The binder covers a patch of ribosomal protein L22 like 1 made mostly of loops, with some helix alongside, where aromatic and aliphatic side chains lie among aspartates and asparagines.

Target sequence: SLIARQAFKMAPKKDKKPKKSTWKFNLDLTHPVEDGIFDSGNFEQFLREKVKVNGKTGNLGNVVHIERFKNKIIVVSEKQFSKRYLKYLTKKYLKKNNLRDWLRVVASDKETYELRYFQISQDEDESESED

The binder is a nanobody, and its starting sequence is: ELQLVESGGGLVQAGGSLTVSCAASGRTSSISLMAWSRQAPGKERELVAGIIGDTKPLAADTVKGRFTISRDNAKNTLYLQMNSLKPEDTAMYYCAALFRTTSGGPIGQAYWGQGTQVTVSG

Backbone model:
């Protein structure tokens, strides 16, 4: 009956997204940069070249701002930009530069990823999730 | 050019101990990180332990408490002391080094030795 279908349809949904005009994320590169095995300037340039806006790379314009301050990369977007997309690009950079064996991309807070040396933990579950 | 030569592998009984060594020569002043990796037959290579400089040791959980990594910068030698060995530790053990990016070396360049075999019986 319709009543039974209504009860079945009451399964919870989890997609109440906040309405934001600006998305800001950080990449903390402090440890590997200070240890001399990571070139933050090279990584910043990689991100500028690889971040897609409207499906195209090299199209940052006034929409995405990428800045390097000390040993952190700050990404500010005026369009929807996922933290997980930033993780994906960072992993891609690590693989390209033969650093994937040595460094993991780990969430250190809600807006920040950190590069940590190889670790044995449940963080692998989060790092393998895709958008 | 950097050269890495492992030694000290061999056959050891389960529960025993063994130390493997890795002698580095050449552009050793450019090294930022050294590590031991291992590869058992039919398995993928896995990092076992590493050391940044001579003071920041790192170890995989599978070997914590049993394996100790150390580095003698005067001799440019990396050591892995392996205690309480298990048959599962049987593998080819490889030394690896990663160059400091600010020392004029290639970004992400890693050097590997030829390996030394460790076989744990029993």
């Amino acid at each position: 009956s319709l009543i039974a279908r209504q009860a079945f349809k009451m399964a919870p949904k989890k997609d109440k997204k906040p309405k934001k005009s600006t998305w800001k994320f950080n990449l903390d590169l402090t440890h590997p940069v200070e240890d001399g095995i990571f070139d933050s300037g090279n990584f910043e340039q990689f991100l500028r070249e690889k971040v897609k806006v409207n499906g195209k790379t090299g199209n940052l314009g006034n929409v995405v701002h990428i800045e390097r301050f000390k040993n952190k990369i700050i990404v500010v977007s005026e369009k929807q930009f996922s933290k997980r997309y930033l993780k994906y690009l960072t992993k891609k950079y690590l693989k390209k530069n033969n650093l994937r064996d040595w460094l993991r991309v780990v969430a250190s807070d809600k807006e920040t990823y950190e590069l940590r040396y190889f670790q044995i933990s449940q963080d692998e579950d989060e790092s393998e999730s895709e958008d | 050019e950097l050269q890495l030569v492992e030694s000290g592998g061999g056959l050891v009984q389960a529960g025993g101990s063994l130390t493997v060594s890795c002698a580095a020569s050449g552009r050793t002043s450019s090294i930022s990180l050294m590590a031991w990796s291992r590869q058992a037959p039919g398995k993928e290579r896995e990092l076992v332990a590493g050391i940044i400089g001579d003071t920041k040791p790192l170890a995989a959980d599978t070997v914590k408490g049993r394996f100790t990594i150390s580095r003698d910068n005067a001799k440019n030698t990396l050591y892995l002391q392996m205690n309480s060995l298990k048959p599962e530790d049987t593998a080819m053990y490889y030394c690896a080094a990663l160059f400091r990016t600010t020392s004029g070396g290639p970004i992400g360049q890693a050097y590997w030795g030829q390996g030394t075999q460790v076989t744990v019986s029993g």

Every statement about binding here rests on a prediction, with structures and outcomes alike computed rather than measured. Residues are numbered sequentially along each chain, without an antibody numbering scheme. Mutations are always in the binder, and each variant is built on and compared with the template, the best design so far.

What happens when the starting design takes L58→F in CDR2 and I107→L in CDR3?

Prediction: The variant ranks higher and becomes the template. F58 lies against the target's Y117, as the leucine did, while L107 keeps the target's N42 but lets go of D39 and N97. The binder's W112 also reaches the target's W102. Pairing two aromatic rings may help, though neither mutation is tested alone.

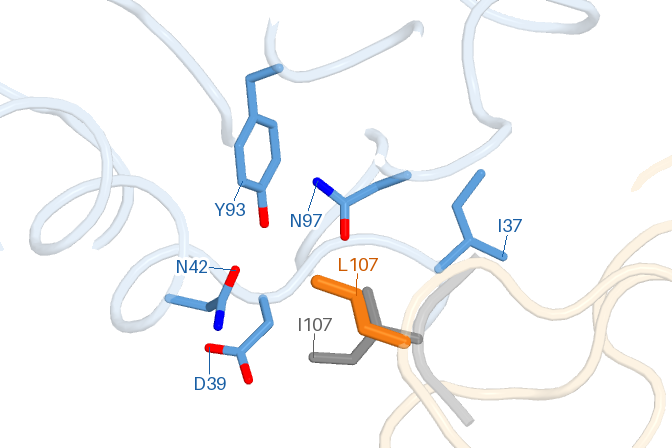
I107→L, with the old side chain gray, the new one orange, and target residues including D39, N42 and N97 blue. Only one of the repeated predictions is pictured each time, with dashes for its possible hydrogen bonds; the text goes by what most predictions agree on, which may be fewer bonds.

How does the template respond to T101→A, G104→W and L107→I, all in CDR3?

Prediction: It is predicted to bind far worse, and the model cannot place it reliably. In the template, T101 hydrogen-bonds to the backbone of the target's G36 and rests against I37 and F38, while G104 has no steady partner. Trimming the threonine or putting a bulky ring in place of a flexible glycine could unsettle the loop.

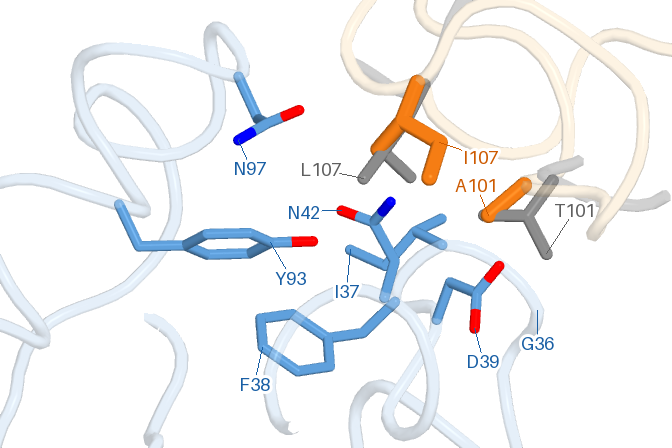
T101→A and L107→I beside the target's G36, I37, F38 and N42.

What follows from A35→Y in CDR1 together with A96→G in CDR3?

Prediction: This variant ranks far lower, with no dependable binding arrangement. Both alanines sit against the target's W102 in the template. Tyrosine may crowd that ring, while glycine removes a methyl group that supports it.

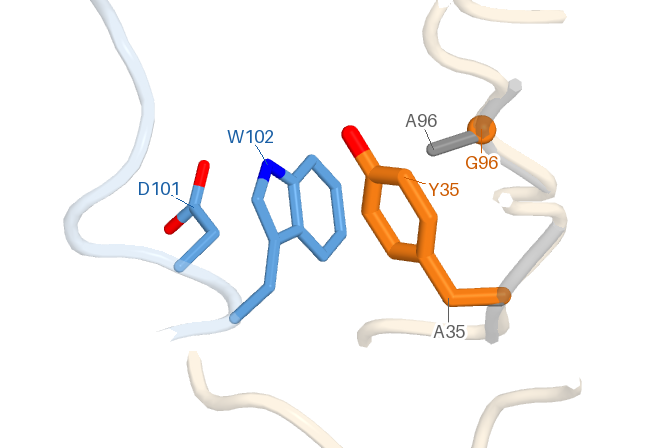
A35→Y and A96→G, laid onto the template's pose, near the target's D101 and W102.

Where does L33→K in CDR1, combined with T101→S, place the design?

Prediction: It ranks far lower, and its position on the target is uncertain. L33 normally touches the target's I37 and W102, a greasy setting that probably suits a charged lysine poorly. Serine retains the hydroxyl of T101 but lacks its methyl group, which could also cost some packing.

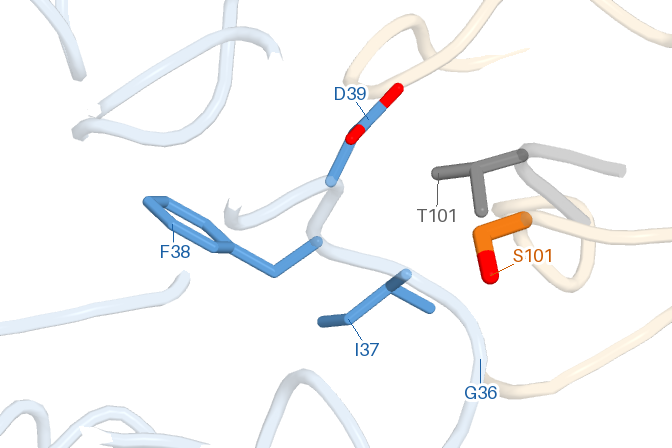
T101→S next to the target's G36, I37, F38 and D39.

What is the effect of F58→N with the CDR3 mutations T101→A and G108→N?

Prediction: The modelled interaction gets weaker. The binder shifts, and N58 and N108 form hydrogen bonds to the target's backbone at F118 and N97, respectively. However, A101 loses its hold on the target's G36, I37 and F38, and the salt bridge from the binder's R45 to the target's D101 breaks. The new bonds apparently do not repay these losses.

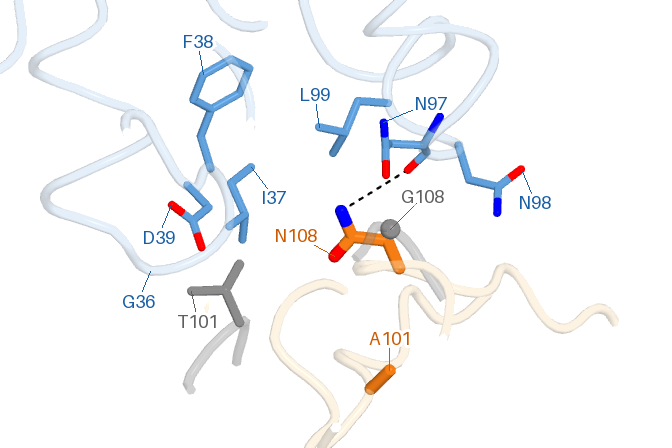
G108→N and T101→A with the target's G36, I37, N97 and N98.

How does T101→A fare when its only companion is L107→V?

Prediction: The pair is predicted to bind worse. A101 keeps the backbone-to-backbone bond with the target's G36 and still meets I37 and F38, but the threonine's additional hydrogen bond is gone. The shorter V107 leaves the target's N42 and only grazes I37, N97 and L99. Either loss could account for the decline.

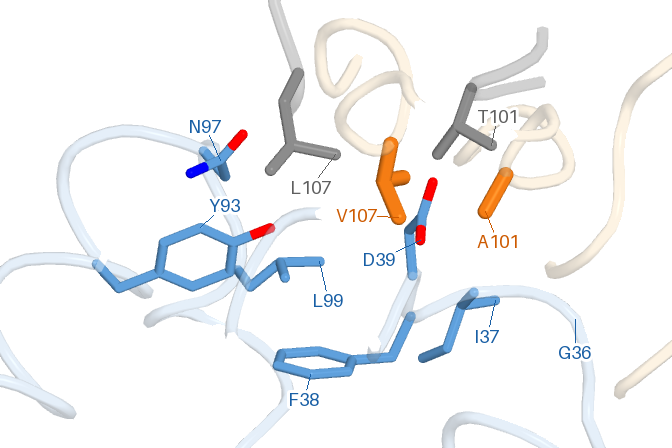
T101→A and L107→V among the target's G36, I37, F38, N97 and L99.

What do L98→Y and G108→A do in CDR3?

Prediction: The design ranks far lower, and no trustworthy complex emerges. In the template, L98 leans on the target's I37, and G108 brushes the target's N97 and N98. Both mutations add bulk, possibly more than this stretch of the loop can accommodate.

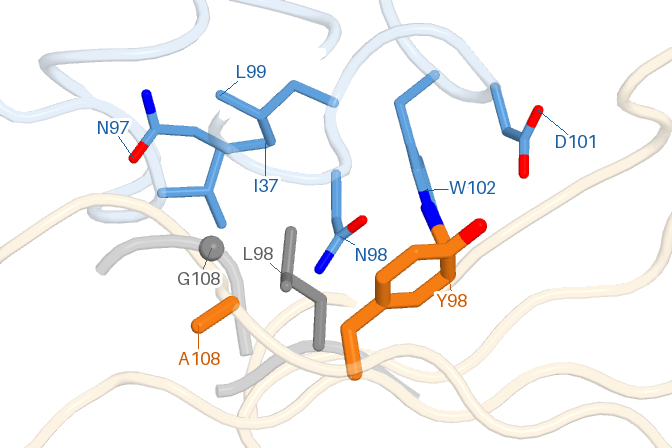
L98→Y and G108→A near the target's I37, N97, N98 and W102.

What comes of S32→A and L33→I in CDR1, along with T101→I?

Prediction: The modelled interaction gets much stronger, and all three mutations pass into the template. A32 gives up a hydrogen bond to the backbone of the target's D35, while I33 adds the target's Y117 to its contacts with I37 and W102. I101 preserves the backbone bond to the target's G36 and lies against I37 and D39. Elsewhere, the binder's L47 gains the target's Y117, and A110 gains the target's W102. Better nonpolar fit plausibly outweighs the lost hydroxyl bonds, but the credit belongs to the set.

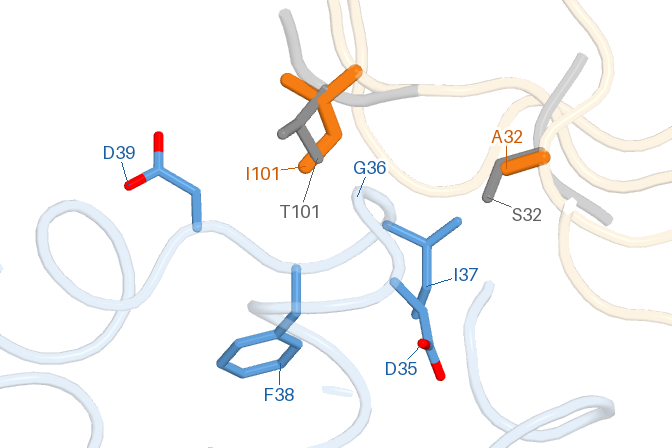
T101→I and S32→A along the target's D35, G36, I37, F38 and D39.

How do the CDR3 mutations A96→L, L107→T and G108→V compare with this template?

Prediction: Together they rank far lower. T107 and V108 both hydrogen-bond to the target's N97, and L96 still meets the target's W102. Yet the binder moves, so I33 and L47 lose the target's Y117, and A110 loses the target's W102. The larger residues at 96 and 108 may lever it away from its fit on those rings.

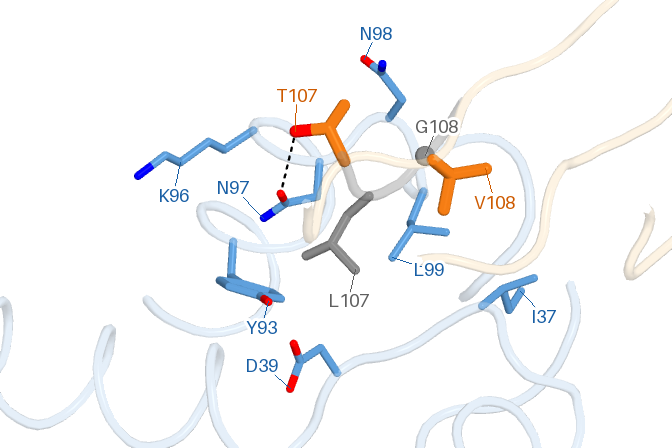
L107→T and G108→V beside the target's I37, N97, N98 and L99.

What results from combining I33→L, the CDR2 mutation I52→V, and I101→A?

Prediction: Binding is expected to be much worse. V52 retains the target's D35 and Y117, and A101 retains the backbone bond to the target's G36. In a shifted pose, though, binder residues 33 and 47 lose the target's Y117, while L98 and A110 lose its W102. This suggests that isoleucine at 33, at 101 or at both helps seat the binder.

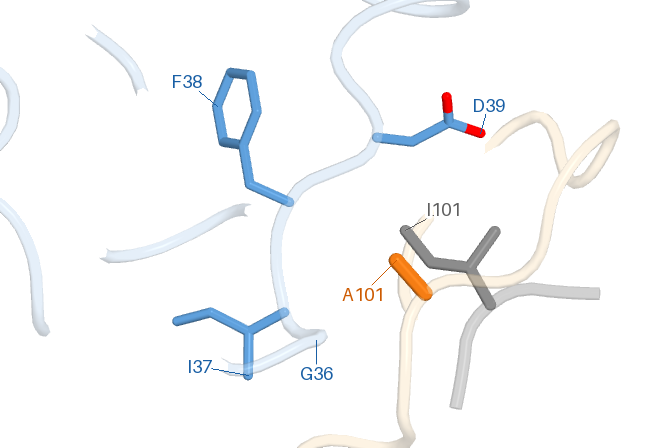
I101→A with the target's G36, I37, F38 and D39.

What if the template receives A35→T and I101→P?

Prediction: The variant ranks far lower and finds no convincing placement. Proline has no backbone NH and restricts the loop's shape, so it could disrupt the bond between binder residue 101 and the target's G36. Threonine also adds bulk where A35 just reaches the target's W102.

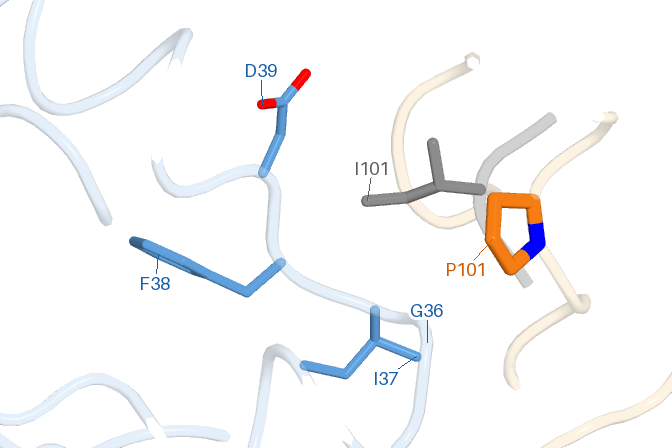
I101→P, overlaid on the template's pose, by the target's G36, I37, F38 and D39.

How does the design do with F58→N, G108→N and, further along CDR3, A110→H?

Prediction: It is predicted to bind far worse. Binder residue 58 trades the target's F118 for Q119, and residue 110 trades the target's W102 for N98. N108 adds hydrogen bonds to the target's N97, but these seem a poor exchange for packing against two aromatic rings.

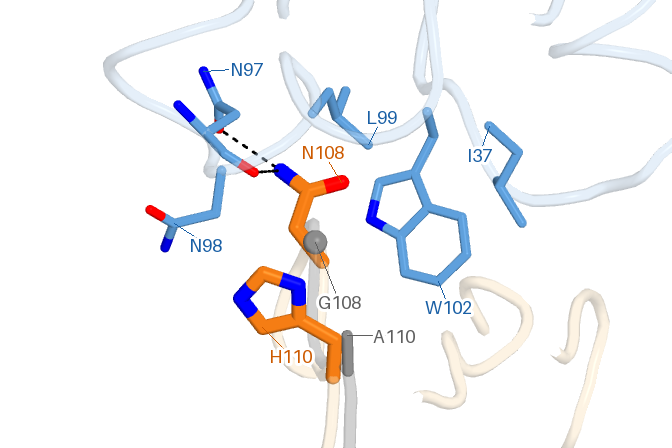
G108→N and A110→H near the target's N97, N98, L99 and W102.

Where do I52→V, L107→I and A110→V leave the ranking?

Prediction: It is about unchanged, and the template stays as it is. V52 still touches the target's D35 and Y117, and V110 still touches its W102. I107 reaches the target's D39 and N42 as well as N97, while the binder's L47 loses the target's Y117. These conservative swaps may each matter little, or their effects may cancel.

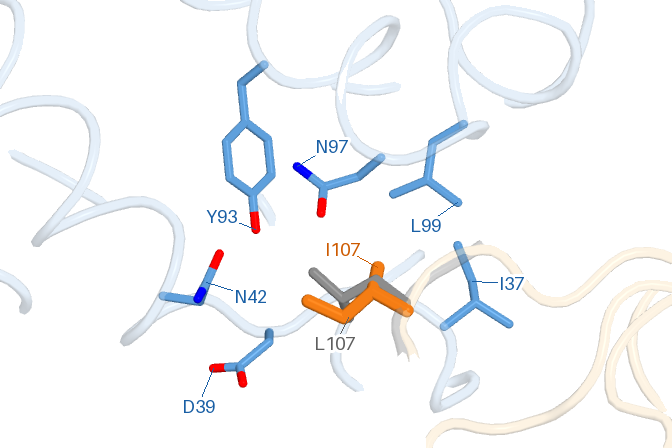
L107→I among the target's D39, N42 and N97.

What happens when L107→I is paired with F58→M instead?

Prediction: The variant ranks higher, and both mutations are carried forward. Where F58 touches the target's F118, the flexible methionine spans both Y117 and F118. I107 keeps the target's N97 and adds N42 and L99. Broader packing at either site could explain the gain.

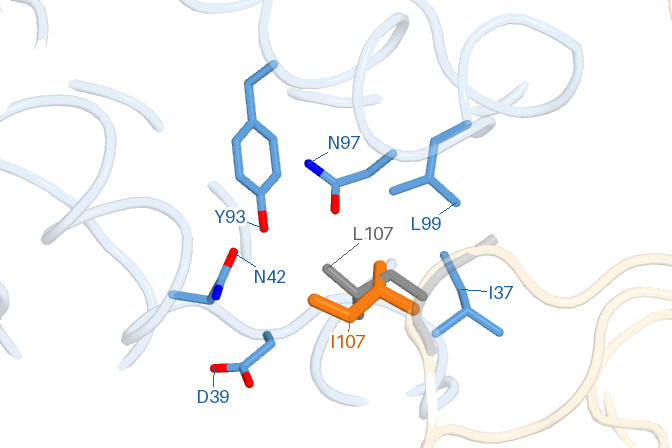
L107→I with the target's N42, N97 and L99.

What is the outcome of A59→P in CDR2 plus I107→E?

Prediction: The modelled interaction weakens. E107 hydrogen-bonds to the target's Y93 and the backbone of D39, but this brings a negative charge close to an aspartate. P59 loses the alanine's faint contact with the target's F118. The binder's I33 also leaves the target's I37, and L47 leaves its W102 and Y117. Charge repulsion or lost packing may be responsible.

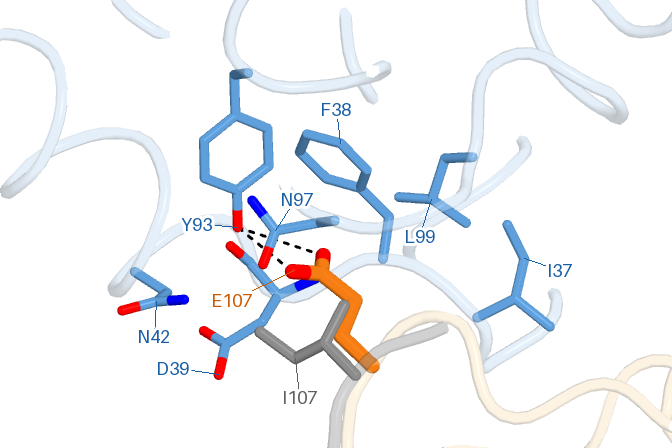
I107→E beside the target's F38, D39, Y93 and L99.

How does I33→F fare alongside R100→H in CDR3?

Prediction: This combination ranks far lower. F33 keeps the target's W102 and Y117 but loses I37, and H100 only skims the target's G36, where the arginine rested. The binder's L98 also loses the target's L99. These modest changes do not fully explain so large a drop.

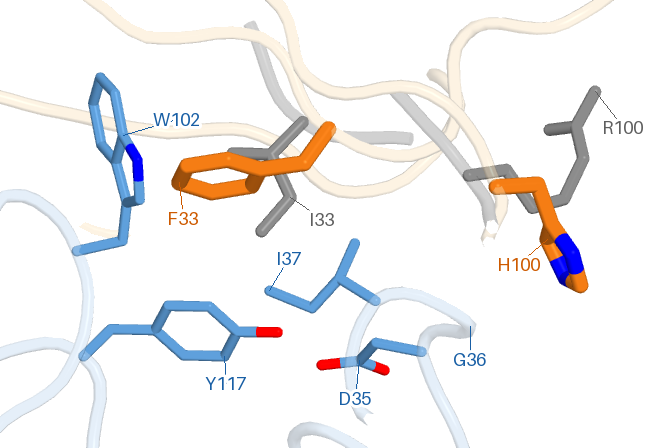
I33→F and R100→H near the target's G36, I37, W102 and Y117.

The best design overall is the template formed by F58→M and L107→I. It differs from the start by S32→A, L33→I, L58→M and T101→I, ranks far higher, and has a confidently modelled interface.

Its sequence is: ELQLVESGGGLVQAGGSLTVSCAASGRTSSIAIMAWSRQAPGKERELVAGIIGDTKPMAADTVKGRFTISRDNAKNTLYLQMNSLKPEDTAMYYCAALFRITSGGPIGQAYWGQGTQVTVSG

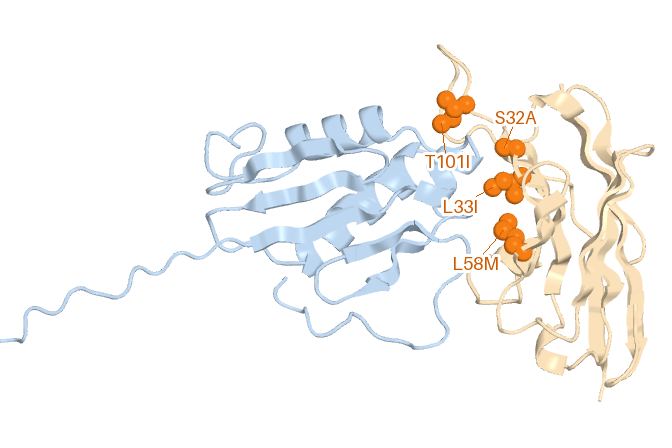
The whole final complex, with the target pale blue, the binder pale orange, and side chains that differ from the start as orange spheres.

The predictions favor a binder that covers the target's I37, W102, Y117 and F118 with well-fitted nonpolar side chains. On the binder, that means isoleucine at 33, methionine at 58, leucines at 47 and 98, an aliphatic residue at 52, and small residues at 35, 96 and 110. They also favor isoleucine at 101, with its backbone bonded to the target's G36, and isoleucine or leucine at 107, near the target's N42 and N97. Salt bridges from the binder's R45 to the target's D101 and from the binder's K56 to the target's D35 complete the interface.

Because the mutations come in groups, the cautions are inferences. The predictions disfavor lysine or phenylalanine at binder position 33, asparagine at 58, and alanine, serine or proline at 101. They also argue against enlarging A35, A96, L98 or G108, or making position 107 polar. On this surface, variants that gain hydrogen bonds while giving up packing against the target's aromatic rings rank lower.